Design review of a minibinder against a phosphate ABC transporter substrate-binding protein

The target was a phosphate ABC transporter substrate-binding protein from Alphaproteobacteria.

Target sequence: MVNPYKLDMYLATQTADLFAELQAVVCADIDFTSCLPEQVRQKLYLGQICGIDFANSRADDYRYLATFSLADQAVPPGYYRSVLVTPAKGGLASLDAFSPEKHLVAINEAGSFSGAITFSRRMFGSGKHMFPRYQITGSHIASLGCIARADAMLASIDCLSFQMALHETPEVEQQIRVLGYTDPFPGLPFVTSAQMPEEICELMTGRLVRFIKGDRAKLWADRLGVVGITCLSADTYQQMRSV

Starting binder sequence: SAEARANYKRLAQRAEEIISFILAMEASAPFSPEGRSESSSAARAQISRAIDRLESKYNELVALVEESGLDSPAIRSFLAKIGDFIAEQRRLRQ

All structures and binding effects described here were computed by a structure prediction model, not measured in a laboratory.

1. The first variant was A27->L + R53->N. In binder helix 1, A27 had formed a backbone-to-backbone hydrogen bond with target C231, while R53 in helix 2 had salt-bridged target E198 and E202. Predicted affinity was far lower, with no reliable placement on the target, so the starting design remained the running best. Leucine may have crowded the backbone contact, and neutral asparagine could not replace arginine's charge.

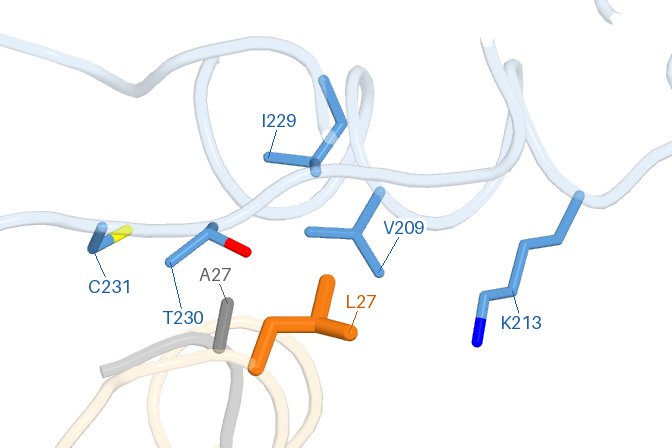
A27->L on the earlier pose near target V209 and C231, with the old side chain gray, the new one orange and target residues blue. Each close-up shows one of several predicted models, with close polar atoms joined by dashes; the text counts only contacts that most of the models share.

2. A27->H + E34->Y changed the alanine bonded to target C231 and a loop glutamate without a lasting target contact. Computed binding went down sharply, and the binder's position became uncertain. Bulk at position 27 was again a suspect, although the tyrosine could have contributed.

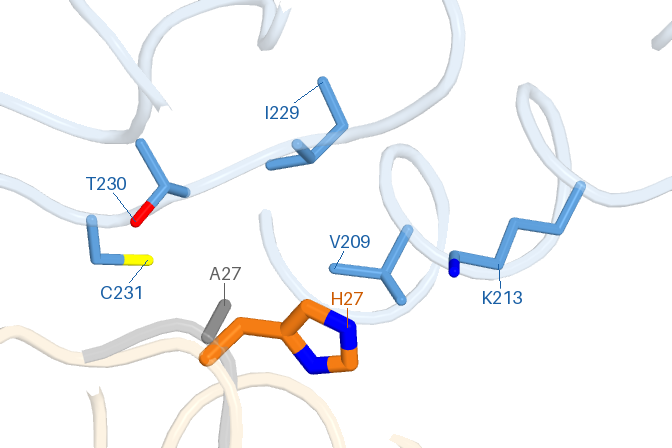
A27->H beside target V209, I229 and C231.

3. In E16->Q + E34->P, the same loop residue changed along with helix 1's E16, which had rested against target L203 and salt-bridged R207. The variant was predicted to bind far worse and gave no dependable complex. Either removing the charge facing target R207 or stiffening the loop could have been responsible.

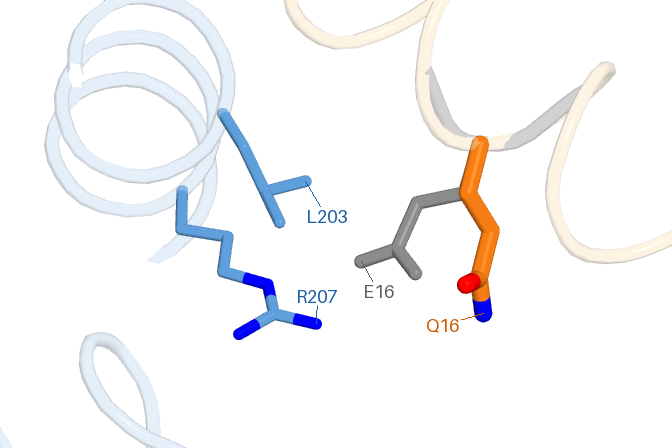
E16->Q on the earlier pose, with target L203 and R207.

4. E17->K reversed the charge of a helix 1 residue that had no consistent target partner. The modelled interface improved, making this the running best. K17 lay against target E199 and formed a salt bridge with it, probably turning a repulsion between two acids into an attraction.

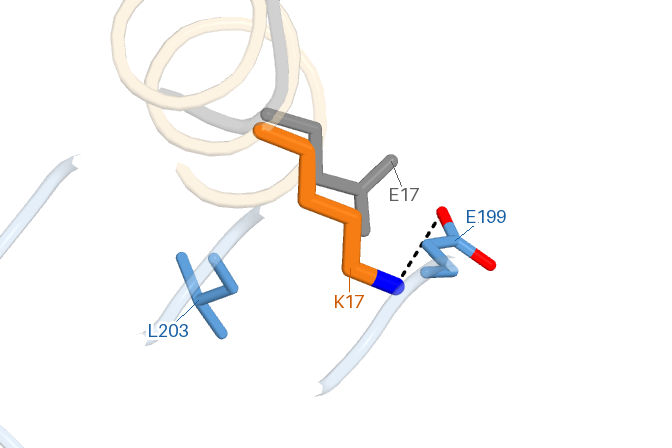
E17->K with target E199 and L203.

5. F21->L replaced a helix 1 ring that had leaned on target E202. Predicted affinity was essentially unchanged, and the mutation was not kept. Leucine touched the same residue, suggesting that an aromatic ring was not essential, although binder K57 lost its salt bridge to target E202.

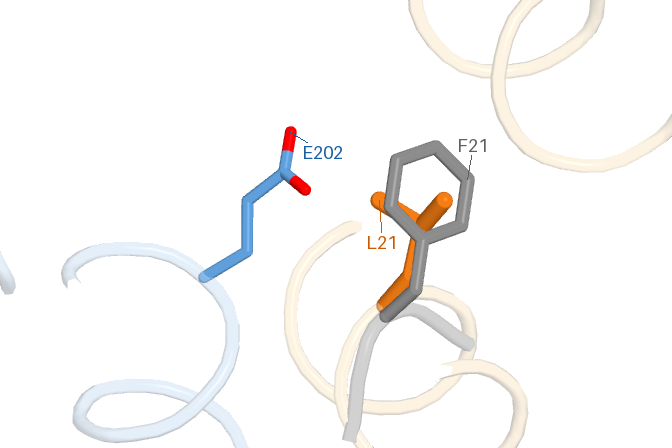
F21->L next to target E202.

6. F21->Y + A24->L altered helix 1 residues that had contacted target E202 and T205, respectively. The modelled interface deteriorated severely, leaving no trustworthy arrangement. Leucine may not have fitted alanine's space, but its effect could not be separated from that of tyrosine's hydroxyl.

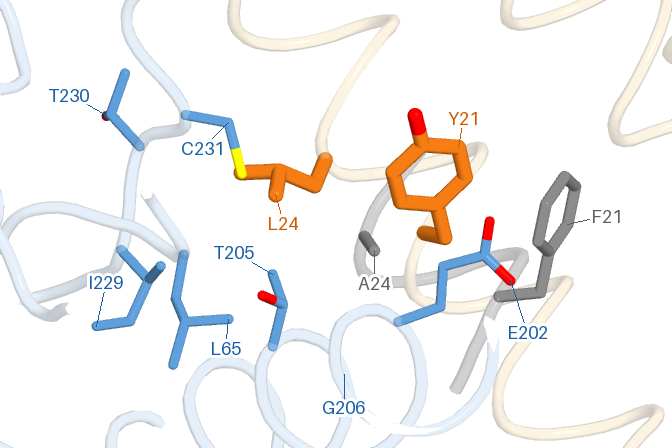
F21->Y + A24->L on the earlier pose, near target E202, T205 and C231.

7. I19->E + A29->P changed a helix 1 residue with no regular target contact and a loop residue that had grazed target C231. Computed binding went up, and both mutations joined the running best. E19 salt-bridged target R210, while P29 still only brushed C231. The new charge pair was a plausible cause, though proline may also have steadied the loop.

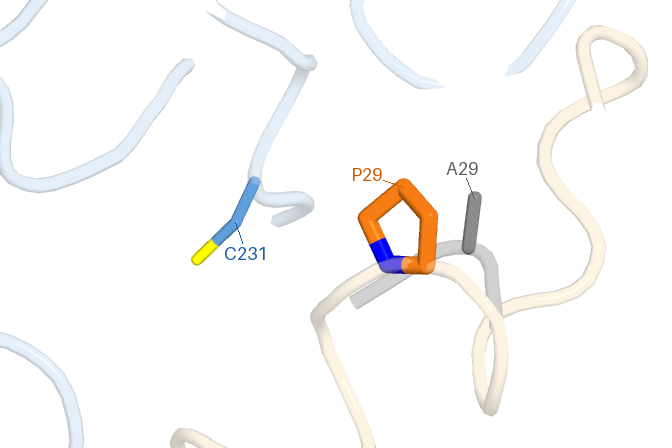
A29->P beside target C231.

8. A27->Q changed only the residue whose backbone had bonded to target C231. It was predicted to diminish binding greatly, and no convincing bound position emerged. Glutamine has the same backbone groups as alanine, so its longer side chain probably prevented the close approach that the bond required.

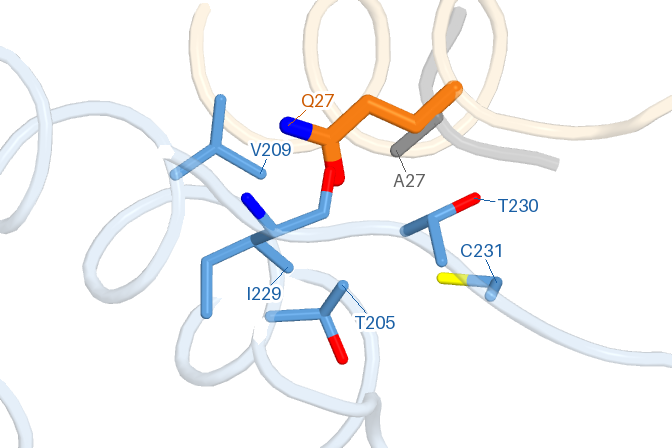
A27->Q on the earlier pose, among target T205, V209 and C231.

9. A27->Q + I82->V combined that mutation opposite target C231 with one in helix 3, where I82 had no persistent target contact. Predicted affinity was again far lower, without a credible complex. Trimming I82 evidently did not offset the glutamine.

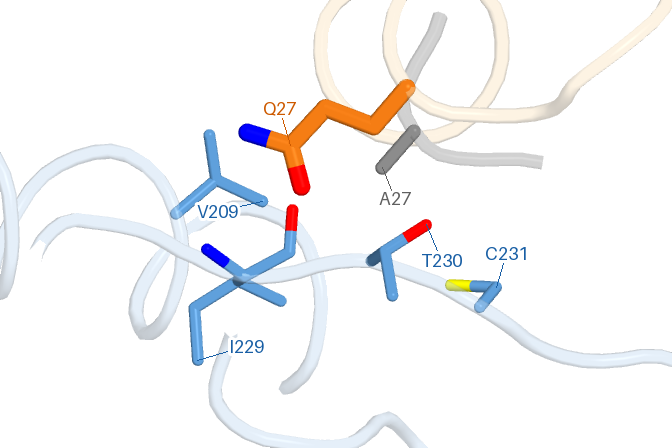
A27->Q on the earlier pose, facing target V209, T230 and C231.

10. S32->D + L79->R placed charges in the loop and helix 3, at positions that had not steadily engaged the target. This variant was predicted to bind better and became the running best. Neither new residue found a stable target partner, but binder P29 now settled against target T230. The loop may have shifted, though the contacts did not reveal which mutation mattered.

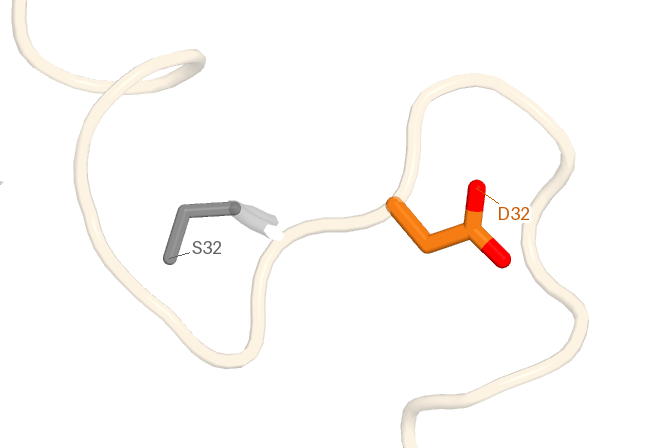
S32->D with the old binder laid onto the new pose and no target residue close enough to draw.

11. L23->F + A27->V enlarged two helix 1 residues: L23 had nestled against target G206, V209 and R210, and A27 had bonded to target C231. Computed binding fell steeply, with no well-defined docking. Branched valine fitted the suspected crowding at position 27, but phenylalanine could also have overfilled its site.

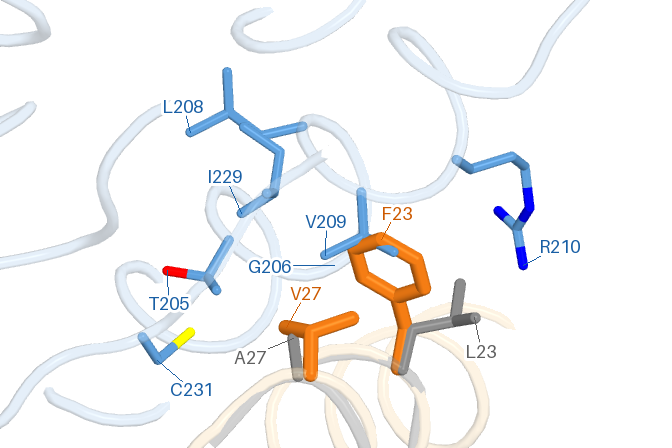
L23->F + A27->V on the earlier pose, with target G206, V209, R210 and C231.

12. E16->L + A24->Y replaced the glutamate contacting target L203 and R207 and the alanine against target T205. The modelled interface deteriorated markedly. L16 retained neither contact, whereas Y24 reached target E202, T205 and C231. The lost salt bridge may have outweighed those additions, or the ring may have wedged the helix outward.

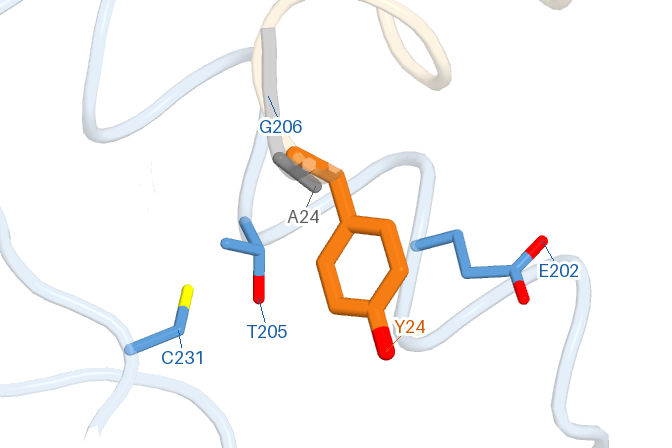
A24->Y with target E202, T205, G206 and C231.

13. A24->G + F85->Y removed the methyl group resting on target T205 and altered a helix 3 residue lacking sustained target contact. The pair was predicted to boost binding and was carried forward. G24 only skimmed target T205 and C231, and Y85 gained no steady partner. These contacts did not explain the gain, although glycine might have let the helix sit closer.

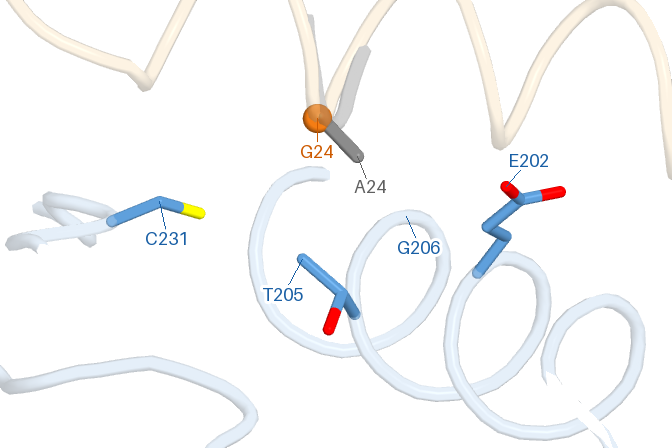
A24->G near target E202, T205, G206 and C231.

14. G24->A + S28->M changed the glycine lightly touching target T205 and C231 and a loop serine that had also brushed C231. Predicted affinity was much lower. A24 pressed on target T205 again, M28 made little contact with C231, and binder P29 picked up target L232. Since earlier designs had tolerated A24, methionine was the likelier cause, but it was not tested alone.

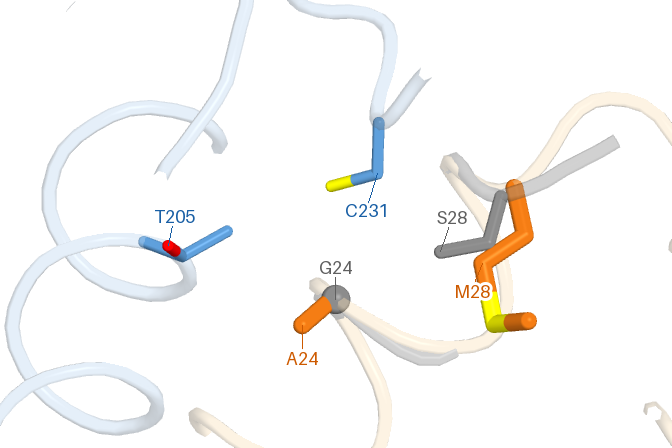
G24->A + S28->M beside target T205 and C231.

15. E16->D + I82->V shortened both the acid contacting target L203 and R207 and a helix 3 residue with no steady target partner. The variant was predicted to bind far worse. D16 kept the salt bridge but lost its packing against target L203, while binder K57 gained a bridge to target E199. The lost packing offered one explanation, with V82's share unknown.

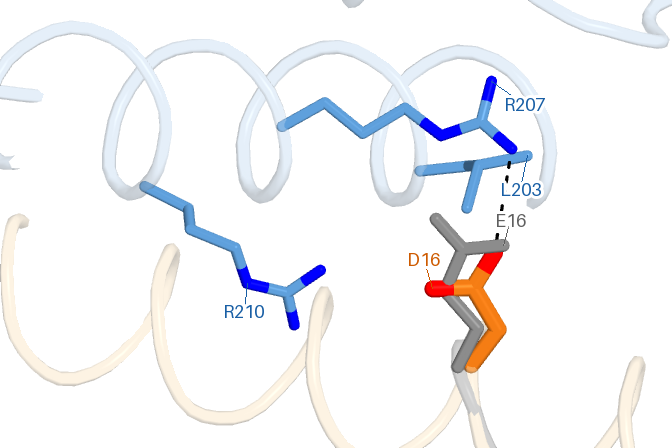
E16->D with target L203, R207 and R210.

16. A27->Q was tried on the updated running best, where A27 still hydrogen-bonded to the backbone of target C231. Computed binding dropped heavily, and the binder could not be placed reliably. The intervening mutations had apparently made no room for glutamine.

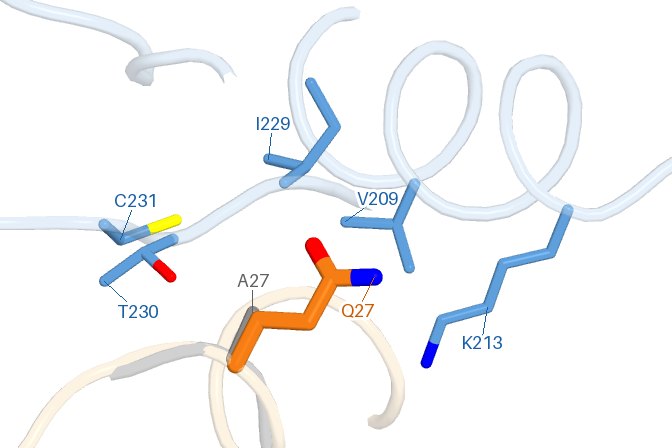
A27->Q on the earlier pose, near target V209, K213 and C231.

17. E16->D alone removed one methylene from the side chain that had touched target L203 and paired with R207. Predicted affinity was far lower, so E16 stayed. D16 salt-bridged both target R207 and R210 but no longer lay against L203. Glutamate's reach and nonpolar stem therefore seemed more valuable than an extra charge pair.

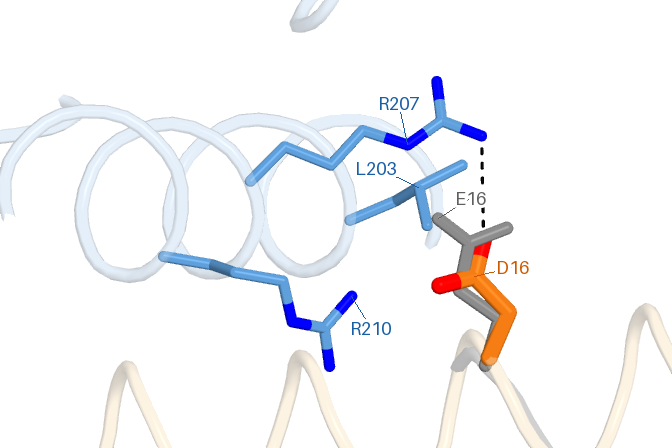
E16->D alongside target L203, R207 and R210.

The overall best was variant 13, carrying E17->K + I19->E + A24->G + A29->P + S32->D + L79->R + F85->Y. It was predicted to bind far better than the starting design, with a confidently modelled interface.

Final binder sequence: SAEARANYKRLAQRAEKIESFILGMEASPPFDPEGRSESSSAARAQISRAIDRLESKYNELVALVEESGLDSPAIRSFRAKIGDYIAEQRRLRQ

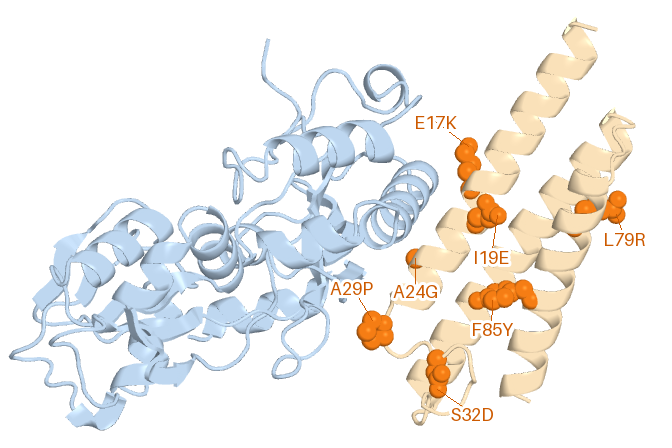
The final complex, with the target pale blue, the binder pale orange and side chains that differ from the start as orange spheres.

The predictions favored a binder whose helix 1 matched the charges along the target helix. At the acidic end, binder K17 paired with target E199, supported from helix 2 by R53 against target E198 and E202 and by K57 against E202. At the basic end, binder E16 and E19 met target R207 and R210. Position 16 favored glutamate, which also reached target L203, over the shorter aspartate. Of the retained mutations, only E17->K was tested alone.

Between these charges, binder S20 fitted against target L203 and G206, and binder L23 covered target G206, V209 and R210. Either phenylalanine or leucine served at position 21, against target E202. Further along, the predictions favored alanine at 27 for the backbone bond to target C231, and the best design had glycine at 24 and proline at 29, the latter against target T230. They argued most clearly against enlarging A27 or shortening E16. Bulk at 23, 24 or 28 and loss of charge at 16 or 53 also looked worth avoiding, though that evidence came only from paired mutations.